Interviewer: What chemical problem does this site pose for a binder?

Designer: The target, a DUF736 domain-containing protein, presents strands on which isoleucines and tyrosines lie among charged side chains, bordered by polar loops. A binder has to cover the nonpolar patches while leaving the charges with partners or access to water. Every structure and binding outcome here is a computational prediction, with no measurement behind it.

Interviewer: The target sequence is: MANIGTFTADKDGFTGTLRTLTLNVKVKLAPNDKGSSENAPDFRLQAAGHDIGAAWNKTSEAGREYKSVTLDDPSFPAPVYARLIDGEDGTHDLIWSRSKPQAA

The starting design, a helical minibinder of 79 residues, is: SSDDDAAIEALVLALLDDIYEGYQAAFRRRYPGGSITKAELYNKYRKKAAGKATTTDEILDKLTEAFFDLMDEYEKKNQ

A model of the two together, with the target as the first chain:
Amino acid sequence: MANIGTFTADKDGFTGTLRTLTLNVKVKLAPNDKGSSENAPDFRLQAAGHDIGAAWNKTSEAGREYKSVTLDDPSFPAPVYARLIDGEDGTHDLIWSRSKPQAA
Amino acid sequence: SSDDDAAIEALVLALLDDIYEGYQAAFRRRYPGGSITKAELYNKYRKKAAGKATTTDEILDKLTEAFFDLMDEYEKKNQ
């Protein structure tokens, strides 16, 4: 199952829960000050005040909005790459993948 | 080079294997009785990426857009 969280939009960002076999933590996508860099993330992902990832607003060619998400925490063996996609009536699914190790 | 192209294609297939079940579940939740196949998603991805996506983030973005195209097509067919 590649869905590890369900999120709801609020005034300034998104709030949801990351759920895995060992985690059940509230996460907030908080707006980020980007400064001058256009590649800086639009949101920081935070759990209990700790940054655990970043998100960027994206718009598909057909005009659908979604978010590119990266999760990276010392407890993860590798970064988790995800997309936050719109569901119905304000729910959003976080669909994840892992980077693949490269063999030498 | 052709070696880089092969590595990128392997990455695409690996990422597709990771995310397909999540998108299938999301599709079925939105459209009861509907489904998508991994091949359908891959074929849409190839059209969207047009050979330009080379990084994990770029590939996942194009896979996501391909998923949206399949949703749009399903809605039009079943309106």

What do L15A and A26Y do together in helix 1?

Designer: Predicted binding is essentially unchanged, so the start remains the running best. Binder position 15 only grazes the target as either leucine or alanine. Binder Y26 reaches further than alanine, resting against target I85 and D86 and hydrogen bonding to the latter's backbone, but the pair brings no net benefit.

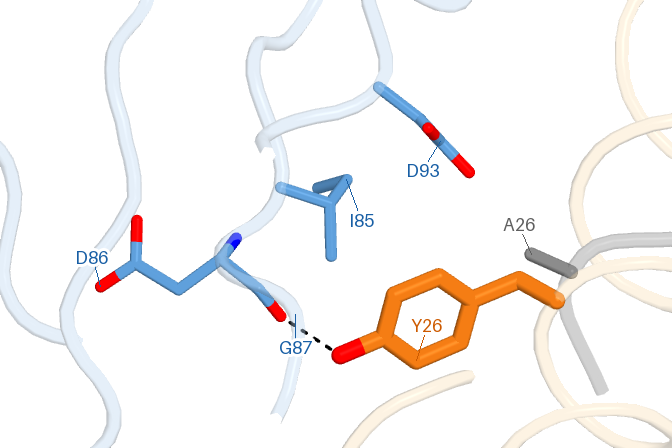
Binder A26Y with target I85, D86, G87 and D93, showing the old side chain in gray, the new in orange and target residues in blue. Dashes in these pictures mark polar contacts in a single prediction; the text follows the consensus of the predictions, so the two can differ.

Interviewer: What about D57Y and T64L in helix 3?

Designer: This variant is predicted to bind more weakly. Binder Y57 gives up the salt bridge to target R83 and hydrogen bonds to target S68. Binder L64 extends its packing from target Y66 to R83 and I85. The bulk of either new residue could be the difficulty, but their effects cannot be separated.

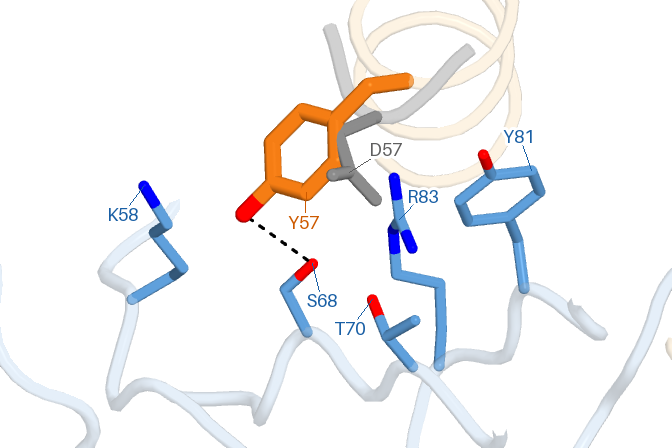
Binder D57Y with target K58, S68, T70, Y81 and R83.

Interviewer: And F68I, further along that helix?

Designer: It is predicted to impair binding. The binder's phenylalanine spans target S60, R64, Y66 and I85, whereas isoleucine keeps only R64 and Y66. Both side chains are hydrophobic, so the likely difference is the reach and broad face of the ring.

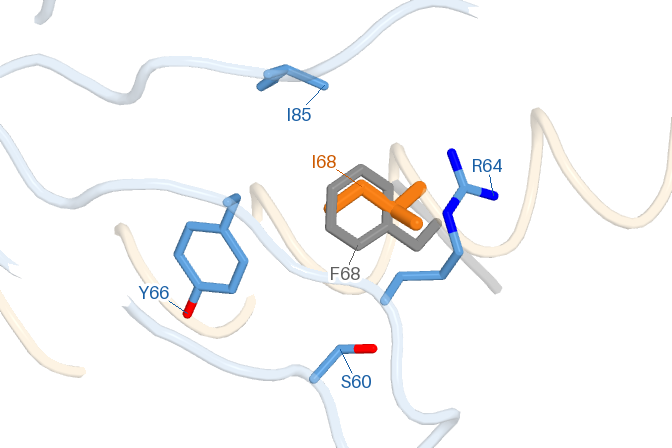
Binder F68I with target S60, R64, Y66 and I85.

Interviewer: What happens with A50G, in a binder loop?

Designer: The predicted effect is neutral. Neither alanine nor the more flexible glycine makes lasting contact with the target, and alanine stays.

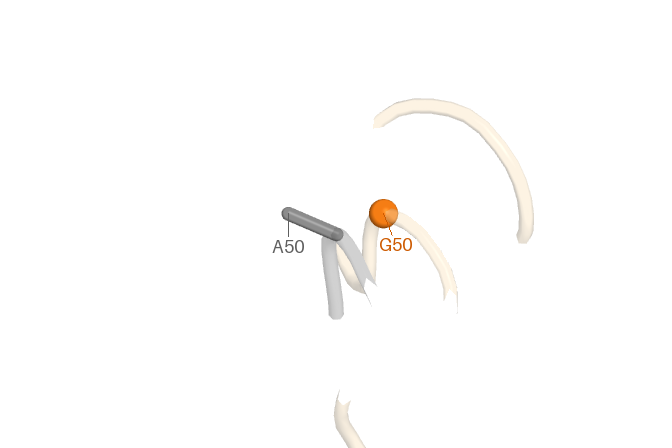
Binder A50G, with no target residue close enough to be drawn.

Interviewer: How do R30K in helix 1 and L60F in helix 3 fare?

Designer: They roughly match the running best in silico and are not kept. Binder K30 loses most of arginine's contact with target E88. Binder F60 retains leucine's packing against target Y81 and R83 and adds A82 and S97, while binder T56 loses contact with that tyrosine. A ring appears to fit here, although gains and losses may cancel.

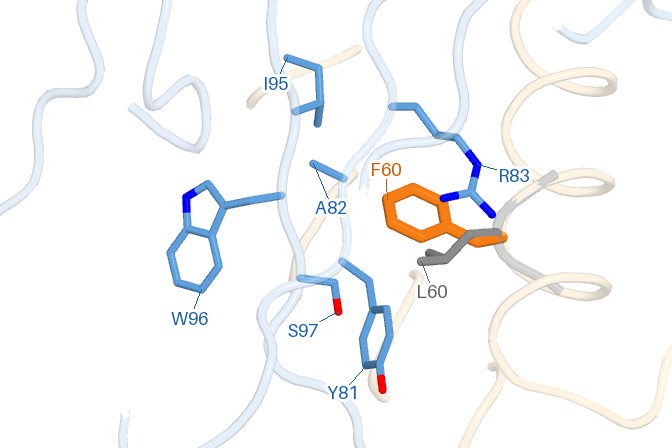
Binder L60F with target Y81, A82, R83 and S97.

Interviewer: What if those same helices carry I19V and L60V?

Designer: The predicted effect is negative. Binder I19 sits against target I95, which valine only brushes, and binder V60 keeps target R83 but loses Y81. Each mutation removes a carbon from the interface, so looser packing is a plausible cause at either position.

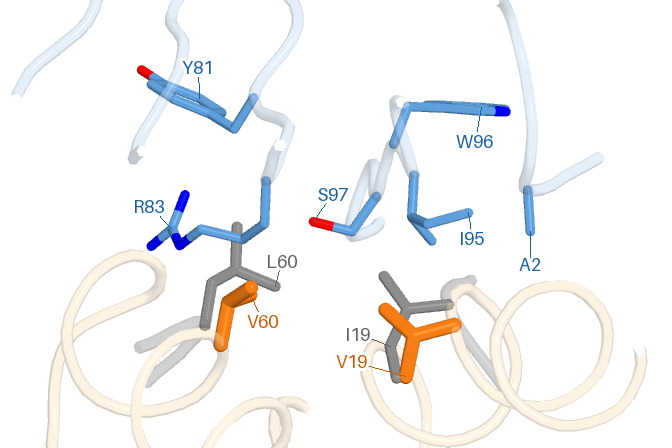
Binder I19V and L60V with target Y81, R83, I95, W96 and S97.

Interviewer: What comes of A14S in helix 1 with T64V in helix 3?

Designer: The pair is predicted to improve binding and becomes the running best. Binder S14 keeps alanine's contact with target K100 and adds a hydrogen bond to it. Binder V64 meets target R83 and I85 as well as Y66, threonine's partner. Valine replaces a hydroxyl with a methyl at nearly the same size, which may suit the ring and hydrocarbon surfaces there. This variant alone cannot assign the credit.

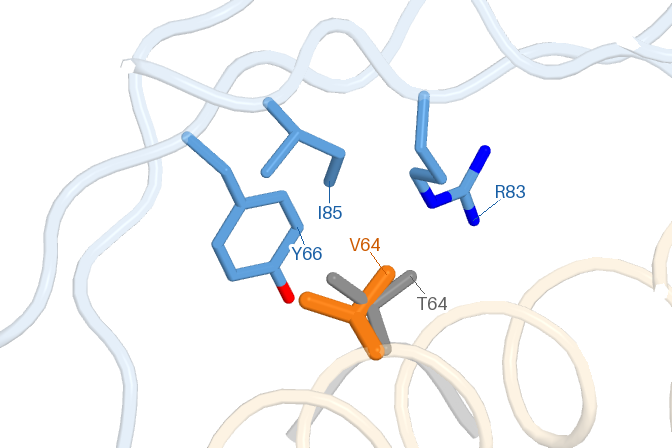
Binder T64V with target Y66, R83 and I85.

Interviewer: On that background, what does L60V do alone?

Designer: It underperforms in silico. Binder V60 again holds target R83 and loses Y81, and binder I19 loses its packing against target I95. With the mutation isolated, I infer that leucine's reach helps seat the binder across these strands.

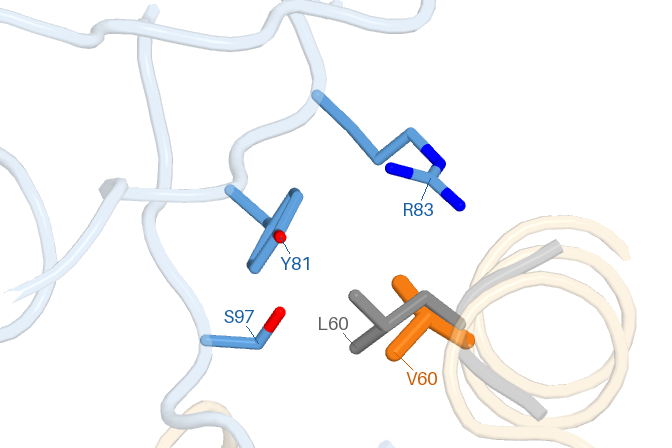
Binder L60V with target Y81, R83 and S97.

Interviewer: And D57E, early in helix 3?

Designer: Predicted binding stays about level, so aspartate remains. Binder E57 preserves the salt bridge and backbone hydrogen bond to target R83. Its longer chain also lies against target Y81, with no evident reward.

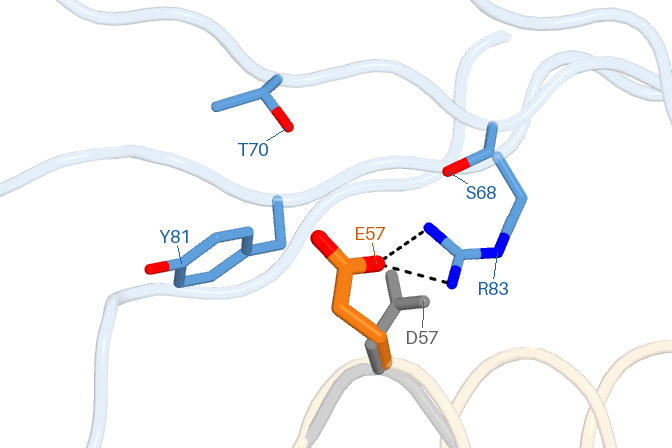
Binder D57E with target S68, T70, Y81 and R83.

Interviewer: What about D57Q together with L15H in helix 1?

Designer: This variant is predicted to bind more tightly, and both mutations are carried forward. Binder H15 keeps leucine's contact with target K100 and adds a hydrogen bond to target S97. Binder Q57 exchanges the salt bridge to target R83 for a neutral hydrogen bond, retains the backbone bond and touches target Y81. Either mutation could drive the gain, but a charge at binder position 57 appears dispensable.

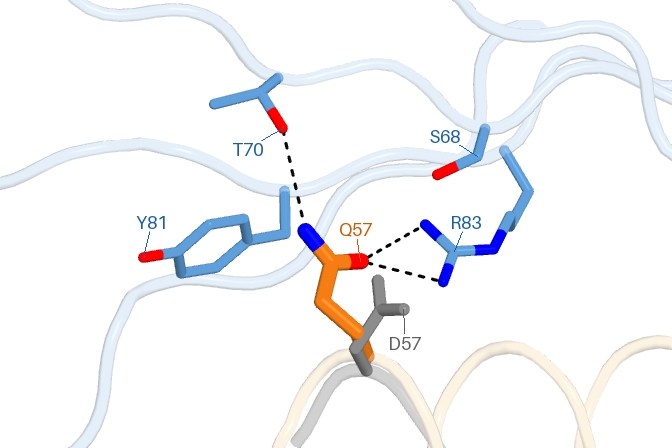
Binder D57Q with target S68, T70, Y81 and R83.

Interviewer: How does F67Y in helix 3 compare?

Designer: It makes no appreciable difference in silico and is left behind. In this background either ring only skims target I85, and the added hydroxyl finds no partner on the target.

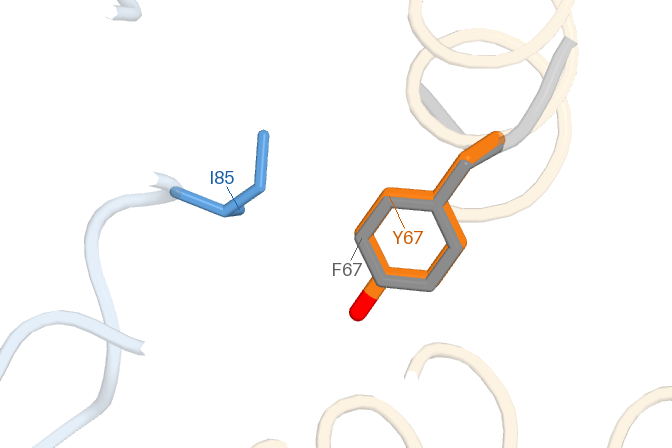
Binder F67Y with target I85.

Interviewer: And D72Y, toward the end of that helix?

Designer: Binding is predicted to be much the same, and aspartate stays. Binder Y72 has no stable target contact, and the salt bridges from binder D72 and E75 to target R64 disappear. Those pairings may contribute little, as often happens where water competes for the charges.

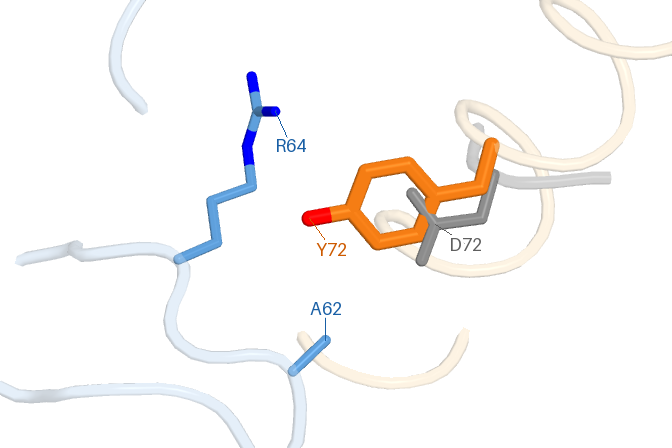
Binder D72Y with target A62 and R64.

Interviewer: What does A7V do near the start of helix 1?

Designer: Its predicted effect is negligible, so it is not adopted. Alanine and valine alike make only glancing contact with target A103, near the chain's end.

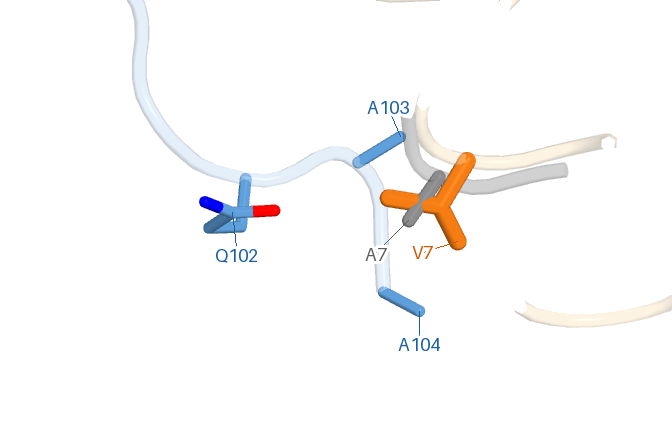
Binder A7V with target Q102, A103 and A104.

Interviewer: What about D4E with the reversion S14A, both in helix 1?

Designer: The variant is on a par with the running best in silico, so binder D4 and S14 stay. Neither acid at binder position 4 engages the target steadily. Binder A14 still touches target K100 but cannot form serine's hydrogen bond. That bond seems expendable, which points indirectly to T64V as the source of the earlier gain.

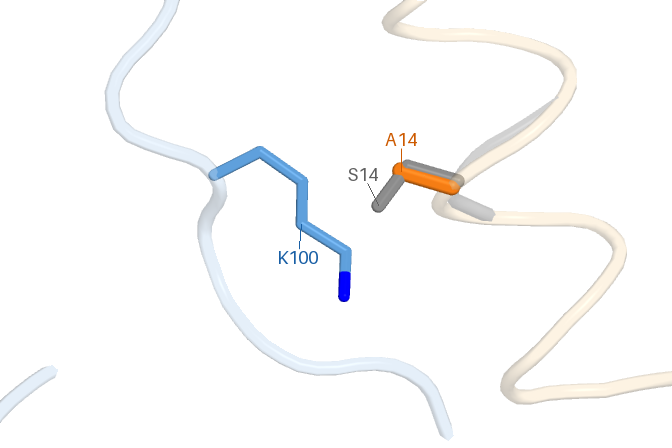
Binder S14A with target K100.

Interviewer: How does D18Y fare in the same helix?

Designer: Weaker binding is predicted. Binder D18 hydrogen bonds to target S97 and the R98 backbone and forms a salt bridge with K100. Tyrosine trades these for packing against target M1, A2, W96 and S97, while binder S14 and H15 lose hold of target K100. The added surface apparently fails to repay the lost polar contacts.

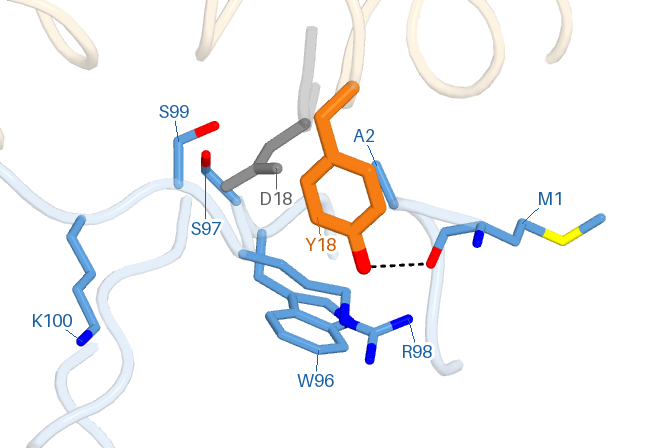
Binder D18Y with target M1, A2, W96, S97, R98 and K100.

Interviewer: And L60I with F68L in helix 3?

Designer: Together they are predicted to impair binding. Binder I60 keeps target R83 and gains S99 but loses Y81 and S97. Binder L68 loses target S60 and I85, as isoleucine does there. Both changes echo earlier single mutations, so both may contribute.

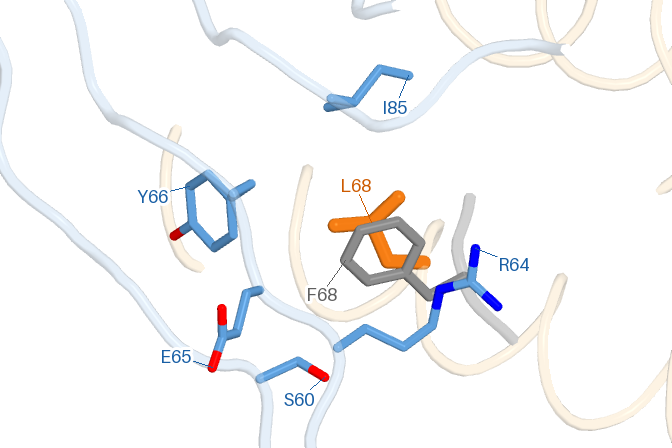
Binder F68L with target S60, R64, Y66 and I85.

Interviewer: Back in helix 1, what does D18Q do?

Designer: It outperforms the running best in silico and takes its place. Binder Q18 still lies against target S97 and hydrogen bonds to the R98 backbone, although aspartate's bond to S97 and salt bridge to K100 are gone. Elsewhere, binder T56 gains a hydrogen bond to target S99, and binder F67 settles against target I85. Keeping the backbone bond may distinguish glutamine from tyrosine, but the contacts do not clearly explain its advantage over aspartate.

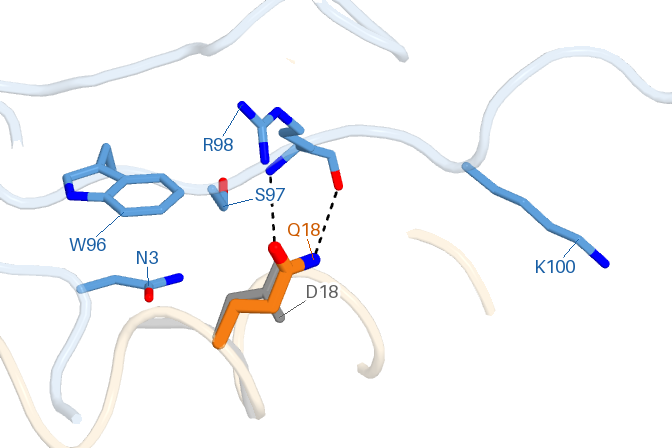
Binder D18Q with target N3, W96, S97, R98 and K100.

Interviewer: What follows from R29H in helix 1 and F68A in helix 3?

Designer: The combination underperforms in silico. Binder H29 replaces arginine's salt bridge to target D93 with a hydrogen bond and touches target T91. Binder A68 scarcely reaches the patch that phenylalanine covers. Losing the ring is a likely cause, given the other replacements there, though R29H may share the responsibility.

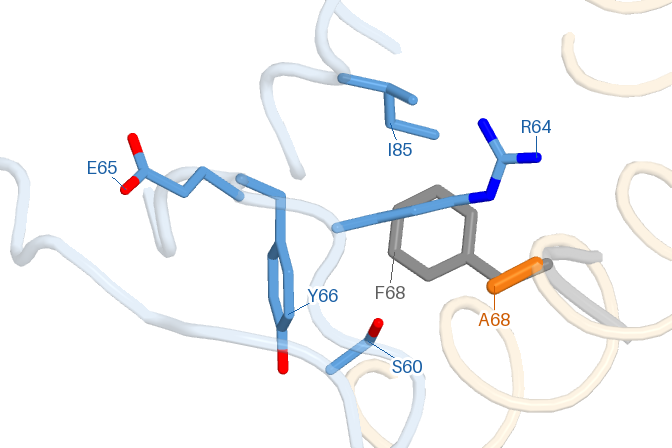
Binder F68A with target S60, R64, Y66 and I85.

Interviewer: And H15L in helix 1 with L60Y in helix 3?

Designer: This variant is predicted to bind far more weakly. In the running best, binder H15 hydrogen bonds to target S97, and binder L60 rests against target Y81 and R83. The variant cannot be placed reliably on the target, so no new contacts explain the drop. Earlier designs accommodate binder L15, which casts suspicion on the tyrosine. Since phenylalanine appears tolerated at binder position 60, burying a hydroxyl could be the cost, but that is conjecture.

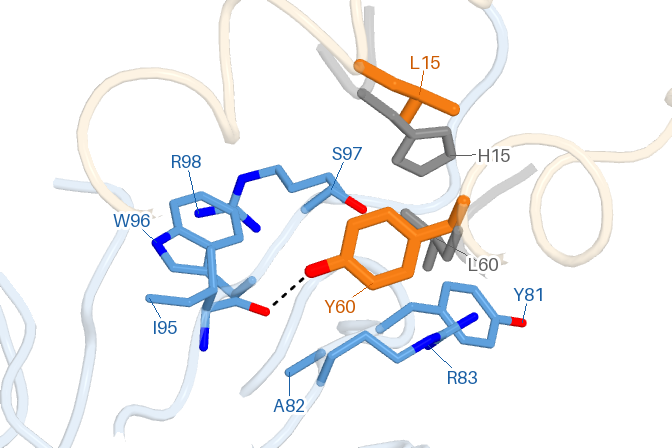
Binder L60Y and H15L with target Y81, R83, I95, S97 and R98.

Interviewer: Which design comes out best overall?

Designer: The one carrying A14S, L15H, D18Q, D57Q and T64V. It is predicted to bind far more tightly than the start, and its interface is modelled with confidence.

Its sequence is: SSDDDAAIEALVLSHLDQIYEGYQAAFRRRYPGGSITKAELYNKYRKKAAGKATTTQEILDKLVEAFFDLMDEYEKKNQ

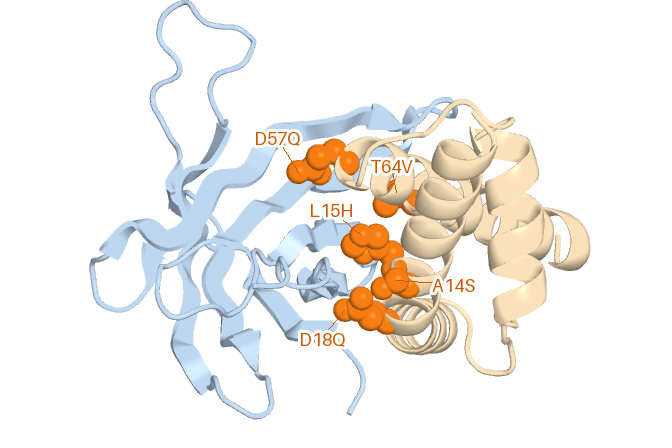
The whole final complex, with the target pale blue, the binder pale orange and side chains that differ from the start as orange spheres.

Interviewer: What does this target want from a binder?

Designer: The predictions favor a closely fitted hydrophobic center. On helix 3, that means the ring of binder F68 across target S60, R64, Y66 and I85, the reach of binder L60 to target Y81 and R83, and probably a compact valine at binder position 64. From helix 1, binder I19 and Y23 cover the patch formed by target I85 and I95.

Around that center, they favor neutral hydrogen bonding side chains: binder Q18 at the target R98 backbone and, supported only as a pair, binder H15 and Q57 at target S97 and R83. Binder R29 and R30 pair with target D93, and binder D61 with target R83, though no variant isolates their worth. The salt bridges from binder positions 18, 57 and 72 appear optional.

The predictions argue against replacing binder F68 with an aliphatic residue, shortening binder L60 to valine or putting tyrosine at binder position 18. With less certainty, since each comes with another mutation, they also disfavor isoleucine or tyrosine at binder position 60.